Target, a DUF4440 domain-containing protein from Burkholderiaceae: MTTGPDFFDLAHKLEDTRWQLLLNADANALTDLLSDDLQFVHSSGLKDDKTNYLDAVRAGTVIYRSANSRIETVVPLGDESFVASGALKMEATVRGTERSLHSLFMVVWRREQETWRLVAHQTTLLPA

Starting design, a 64-residue minibinder: SIRALVQDPALRARYKRLVDAYRALKNYVDAHPGDREARAELDRRYSPETQAFLEALNEGLMPI

Predicted complex (target, then binder):
């Protein structure tokens, strides 16, 4: 079943919120957006749990400078979770080195109690 | 394998600290080519082989 307006709008708002928090380096607010079950696979192949992911943001290991994220497809998995996919162009500084990435992403969000949380995230780098 | 090293929790934390320290000095040296004392310190602390290894660890520890 394709999403109704609620799931696409929800995915768009959650992605937008996540990027606003990342661009502001707001690790405290990010903590509530991330599931304790988080599996975050970076384009580098590094896999983070929630603690590792937040540590990198909190320590300034990664500093995001800009992001343009577009949700393209949303597939509900019942009423309490969904898969979203799309494209991302992002600029960051990692340990003092500027990086620019153009990627496709696939993410899983799940409602935990009354809060939607990111459960899984993976990107695939697009050729330059 | 770099991937094996960066996925082991105890080794990951240790290597992250080493990479952070190395990158901080390297970044300063790259941005200040006229500071010969800083360049000498970088080369004294890190052999060419160690620098190559730490650069490889940096790529495997890239959180993007």
């Amino acid at each position: 079943m394709t999403t109704g307006p609620d799931f696409f709008d929800l995915a768009h708002k959650l992605e937008d919120t996540r990027w606003q928090l990342l661009l502001n380096a707001d690790a405290n607010a990010l903590t509530d957006l991330l599931s304790d079950d988080l599996q975050f696979v970076h384009s580098s192949g590094l896999k983070d749990d929630k603690t590792n992911y937040l540590d990198a943001v909190r320590a300034g290991t990664v500093i995001y400078r800009s992001a343009n994220s577009r949700i393209e497809t949303v597939v509900p998995l019942g009423d309490e979770s969904f898969v979203a996919s799309g494209a991302l162009k992002m600029e960051a500084t990692v340990r003092g080195t500027e990086r620019s990435l153009h990627s496709l992403f696939m993410v899983v969000w799940r409602r935990e109690q009354e809060t939607w949380r990111l459960v899984a995230h993976q990107t695939t780098l697009l050729p330059a | 394998s770099i991937r094996a090293l960066v996925q082991d929790p105890a080794l990951r934390a240790r290597y992250k600290r080493l990479v952070d320290a190395y990158r901080a000095l390297k970044n300063y040296v790259d941005a200040h080519p006229g500071d010969r004392e800083a360049r000498a310190e970088l080369d004294r602390r890190y052999s060419p082989e160690t620098q190559a290894f730490l650069e490889a660890l940096n790529e495997g520890l890239m959180p993007i």

The site on the target includes the stretch from H42 to D48, nonpolar side chains such as A56, V62, M90, V94 and L101, and the positively charged R95 and R99. The binder meets it mainly with helices 2 and 4 and a short C-terminal tail. All structures and outcomes here come from computer prediction, not measurement. Each step modifies the reference, the best design so far, and is compared with it.

Step 1 changes N to D at position 58, in helix 4, where the asparagine hydrogen-bonds to target R95. The variant is predicted to engage the target about as strongly as the reference, so it is not kept. The aspartate forms a salt bridge with R95, binder Q7 gains contact with target K47, and binder R23 loses its hydrogen bond to target T97. These shifts may cancel.

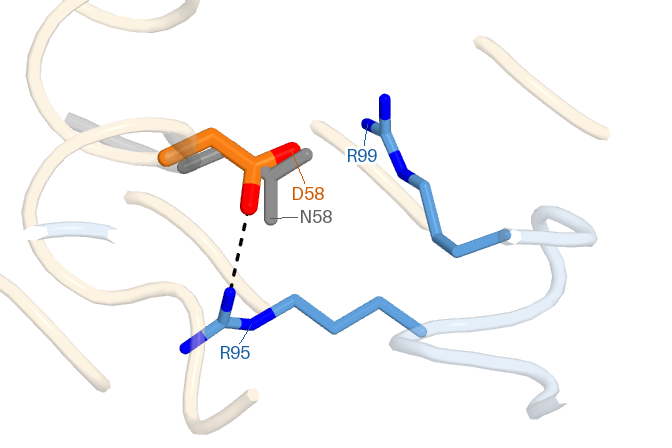
N to D at position 58 with target R95 and R99; the old side chain is gray, the new one orange and target residues blue. Each close-up shows one of several predicted models, with close polar atoms joined by dashes; the text goes by what most predictions agree on, which may be fewer bonds.

Step 2 combines D to G at position 20, R to N at position 23 and I to S at position 64. In helix 2, the aspartate pairs with target R95, while the arginine contacts R95 and T97. The terminal isoleucine nestles among target Y64, M90, V94, R99 and L101. The computed verdict is greatly reduced binding, and the binder cannot be placed reliably. Losing a salt bridge and a hydrophobic anchor could explain this, though their effects are not separated.

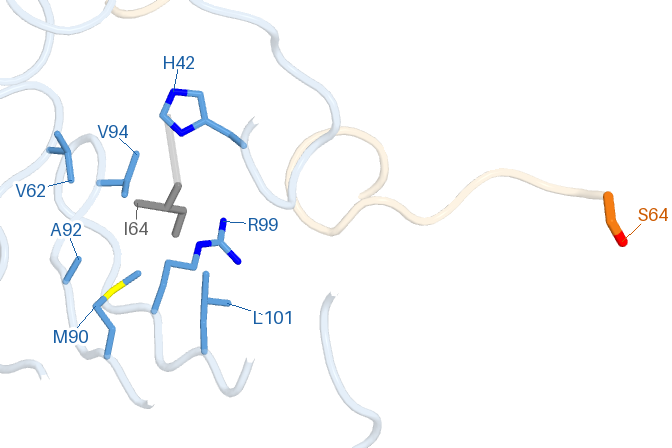
I to S at position 64, overlaid on the earlier pose, with target H42, M90, V94 and L101.

Step 3 is L to I at position 61, a helix 4 residue whose backbone hydrogen-bonds to target R95. Swap in isoleucine and the design ends up a weaker binder in the prediction. The new residue rests against R95 without that bond, and binder I64 loses its backbone pairing with target S44. Branching close to the backbone may nudge the helix end and tail out of place.

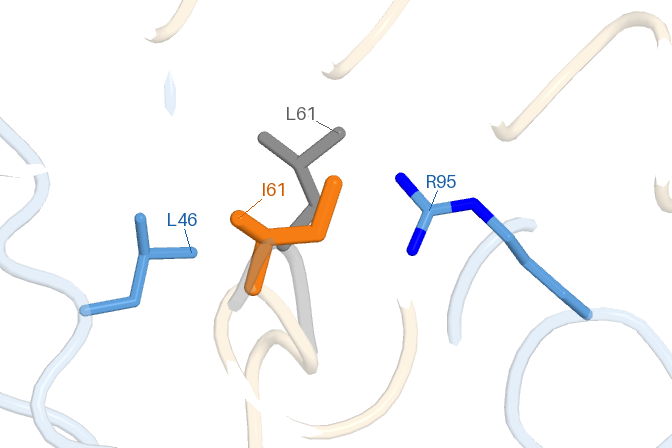
L to I at position 61, with target L46 and R95.

Step 4 is P to F at position 63, in the tail. The proline lies against target A56, T61 and V62, and its backbone bonds to target H42. The substitution is predicted to be highly detrimental to binding. No dependable complex emerges, perhaps because phenylalanine is too large or lacks proline's hold on backbone shape.

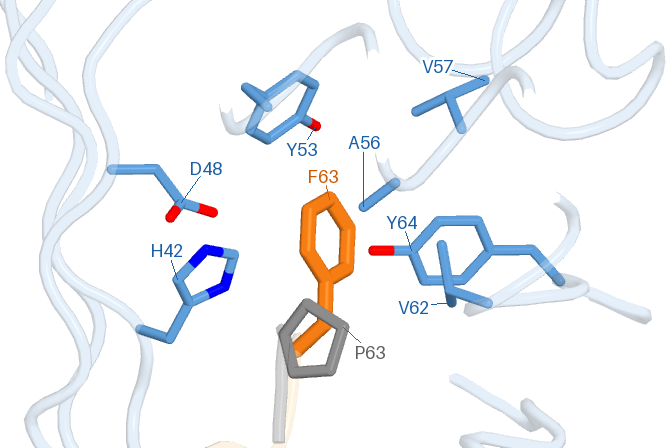
P to F at position 63, with target H42, A56, V62 and Y64.

Step 5 makes R to N at position 3, R to M at position 12 and D to P at position 20. Binder R3 grazes target G45, and binder D20 pairs with target R95. Binder R12 forms a salt bridge with target D48, bonds to the K47 backbone and leans on L46 and N52. This variant is expected to engage the target far less strongly than the reference, and its placement is uncertain. Both the lost charge pairs and a proline within helix 2 are plausible causes.

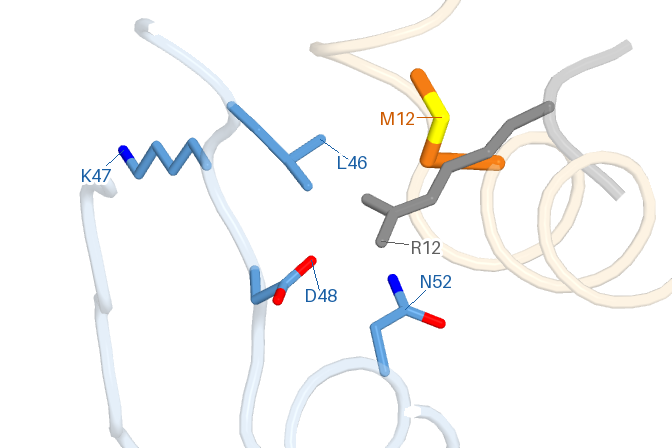
R to M at position 12, with target L46, K47, D48 and N52.

Step 6 returns to the proline beside target A56, T61 and V62, with P to N at position 63. The predicted verdict is sharply reduced binding, with no trustworthy pose. Since a small polar residue fares poorly like the large aromatic one, bulk alone seems an insufficient explanation.

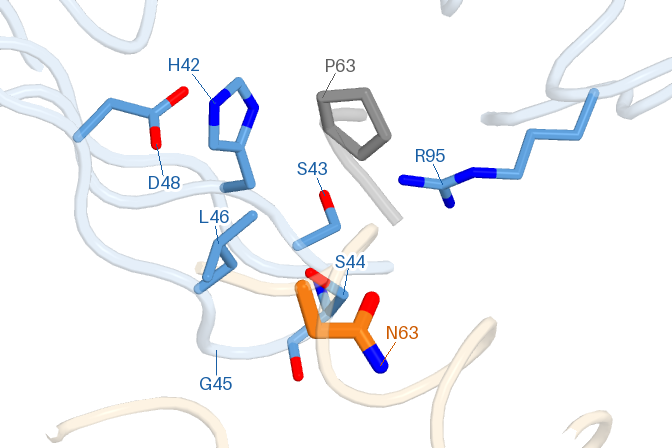
P to N at position 63, overlaid on the earlier pose, with target H42, S44, L46 and D48.

Step 7 brings R to H at position 3, R to M at position 23 and G to A at position 60. Binder R3 and G60 only brush target G45 and L46, respectively, while binder R23 lies along target R95 and bonds to T97. With these swapped in, the design is modelled as a stronger binder and becomes the reference. The histidine has no lasting contact, the methionine stays against R95, and the alanine grazes target S44 and L46. Less positive charge near R95 or a steadier helix 4 may help, but no substitution is isolated.

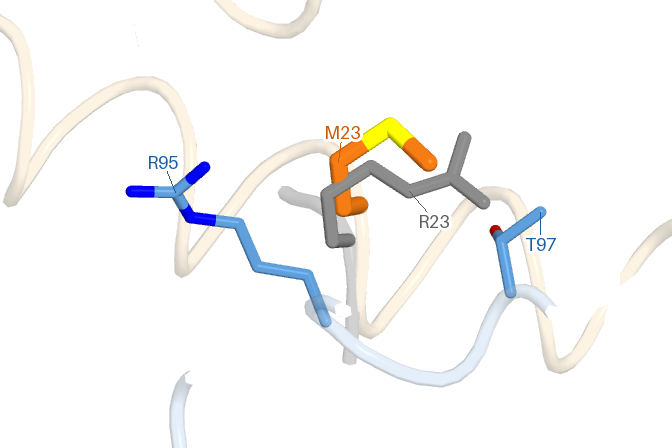
R to M at position 23, with target R95 and T97.

Step 8 is M to W at position 62. This tail methionine sits against target V94 and R99, with a backbone bond to S44. In this binder, tryptophan is predicted to be very harmful to binding. No reliable pose is found; the rigid rings probably cannot fit where a flexible chain does.

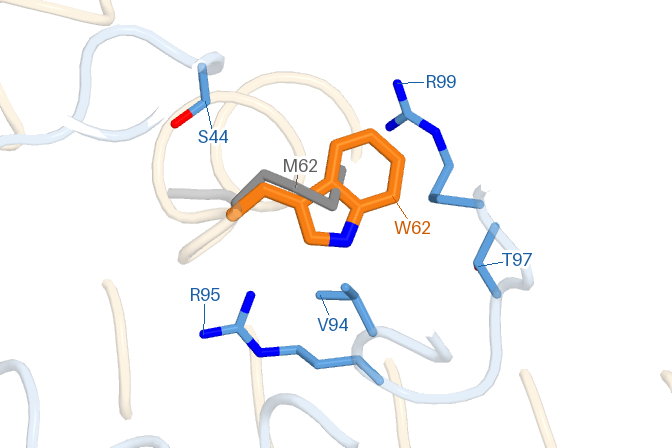
M to W at position 62, with target S44, V94 and R99.

Step 9 is A to P at position 60, where the alanine lightly touches target S44 and L46. The variant is computed to engage the target less strongly than the reference. The light contacts persist, and binder K16 now sits near the like-charged target R95. Proline may distort the end of helix 4.

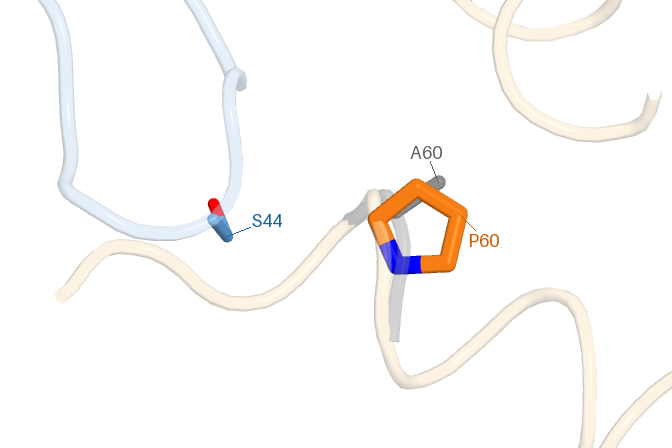
A to P at position 60, with target S44.

Step 10 is V to W at position 19, in helix 2, where the valine presses against target R95. The modelled verdict is much reduced binding. The binder has no well-defined position, plausibly because tryptophan crowds the space that R95 occupies.

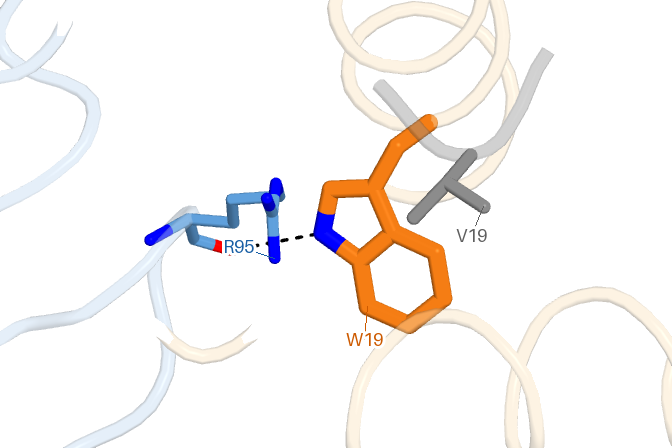
V to W at position 19, with target R95.

Step 11 is Q to N at position 7, in helix 1, where the glutamine skims target G45 and K47. Swap in asparagine and the prediction is a stronger binder, which becomes the reference. The asparagine hydrogen-bonds to the backbone of both residues and packs against K47. Binder V6 also meets target L46, and the binder P63 backbone bonds to target Y64. The shorter side chain appears to hold its amide at a better distance from the target strand.

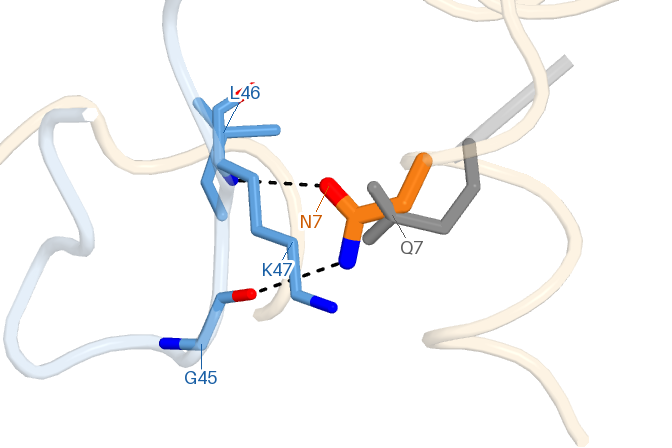
Q to N at position 7, with target G45, L46 and K47.

Step 12 combines R to G at position 12, D to K at position 20 and I to F at position 64. The old residues supply salt bridges to target D48 and R95 and the packing around target M90. Together the substitutions are predicted to be strongly detrimental to binding. Both bridges vanish, and the phenylalanine keeps target M90 and L101 but loses Y64, V94, R99 and the bond to S44. Binder V6 and P63 also lose packing, and new hydrogen bonds elsewhere apparently cannot compensate.

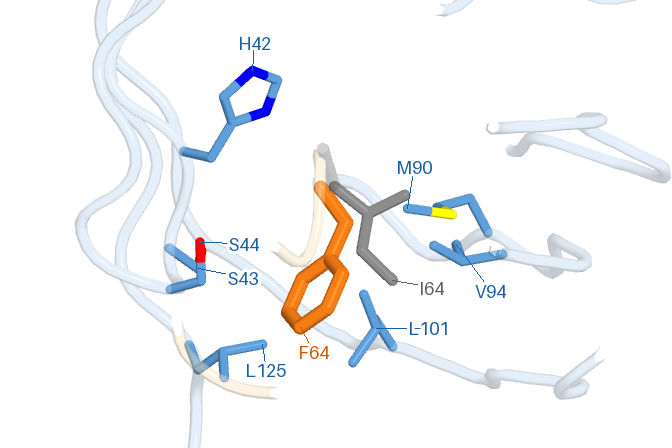
I to F at position 64, with target H42, M90, V94 and L101.

Step 13 is L to K at position 5, a helix 1 residue with no persistent target contact. The variant is expected to engage the target about as strongly as the reference, which stays. The lysine makes no stable contact either, the likely reason it matters little.

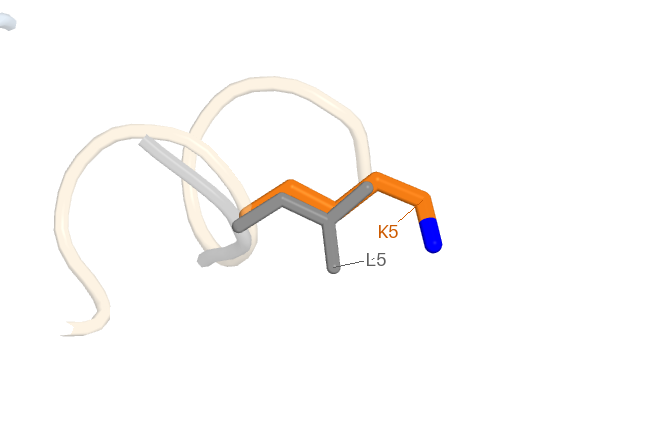
L to K at position 5, with no target residue near enough to draw.

Step 14 makes V to F at position 6, L to M at position 61 and P to A at position 63. The valine touches target L46, the leucine backbone bonds to target R95, and the proline sits on target A56, T61 and V62. The computed verdict is greatly reduced binding, without a credible pose. Given steps 4 and 6, losing the proline may be enough, though the other substitutions could contribute.

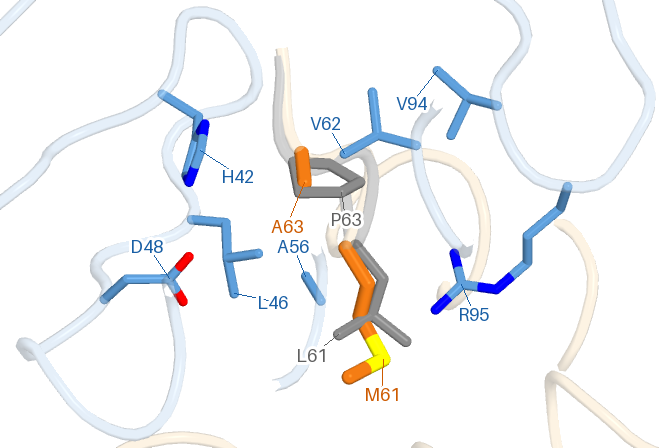
P to A at position 63 and L to M at position 61, with target H42, A56, V62 and R95.

Step 15 is K to E at position 16, in helix 2, where the lysine lies close to target R95. With glutamate swapped in, the design is predicted to be a stronger binder and becomes the reference. The glutamate scarcely reaches R95, and binder N58 loses its hydrogen bond to that residue. The gain therefore probably reflects relief of charge repulsion, as no new salt bridge appears.

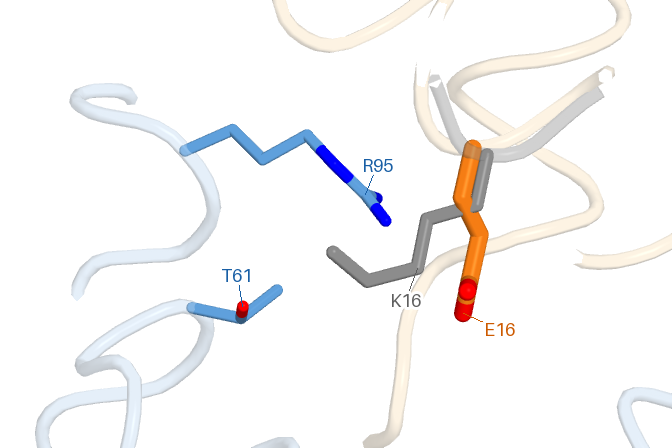
K to E at position 16, with target T61 and R95.

Step 16 brings N to E at position 7, M to A at position 23 and E to M at position 59. The asparagine bonds to the target backbone at G45 and K47, the methionine by now only grazes target R95 and T97, and the glutamate pairs with target R99. The set is predicted to be detrimental to binding. Position 7 lets go, binder V6 leaves target L46, and the R99 salt bridge disappears. Any of these losses could contribute.

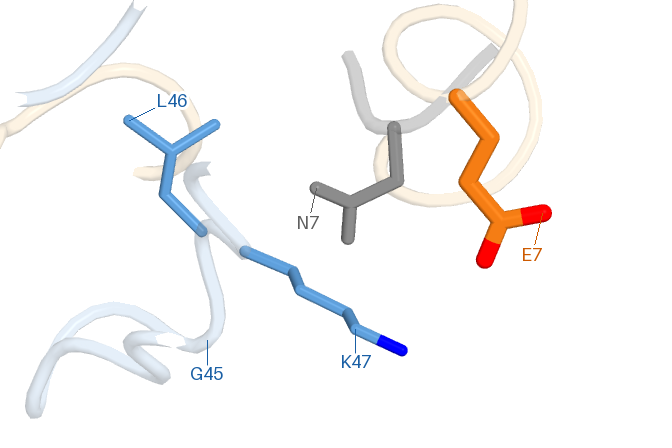
N to E at position 7, with target G45, L46 and K47.

Step 17 is I to A at position 64, where the isoleucine packs among target Y64, M90, V94, R99 and L101. The variant is computed to engage the target far less strongly than the reference. The alanine keeps backbone bonds to target H42 and S43 but none of the packing, and binder V19 and P63 lose contacts too. New polar contacts, including a salt bridge from binder E16 to target R95, seem unable to replace the hydrophobic anchor.

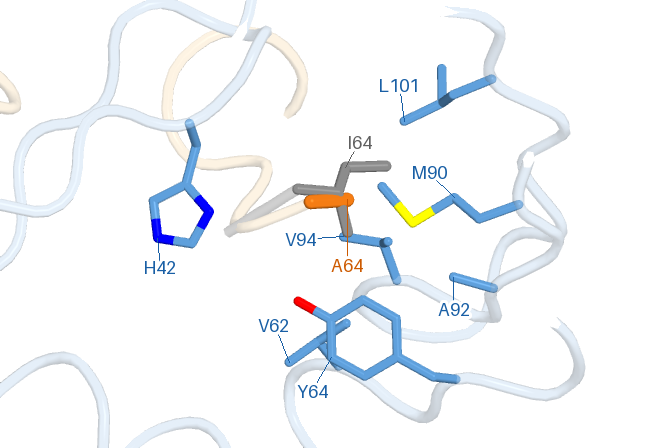
I to A at position 64, with target Y64, M90, V94 and L101.

The best design is the reference from step 15, predicted to bind far better than the start, with a confidently modelled interface. It carries H3, N7, E16, M23 and A60.

Final design: SIHALVNDPALRARYERLVDAYMALKNYVDAHPGDREARAELDRRYSPETQAFLEALNEALMPI

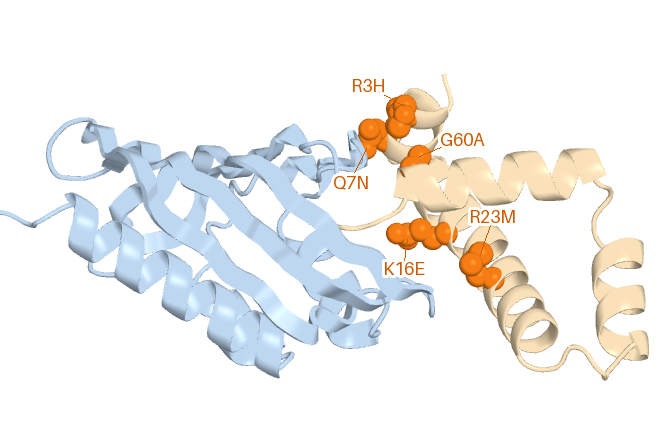
The final complex, with the target pale blue, the binder pale orange and side chains that differ from the start as orange spheres.

The predictions favor a binder tail of flexible M62, rigid P63 and aliphatic I64, whose backbone bonds to target H42, S43 and S44 while its side chains cover the nonpolar patch. Along the target strand from G45 to D48, they favor a short amide at binder position 7, accompanied by V6 and R12. Around target R95, they favor a compact side chain at binder position 19, leucine over isoleucine at 61, and glutamate over lysine at 16.

The salt bridges made by binder R12, D20 and E59 look worth keeping, as do H3, M23 and A60, although this evidence comes mostly from combined substitutions. The predictions disfavor tryptophan at 19 or 62, proline at 60, each tested replacement of P63 and a smaller side chain at 64.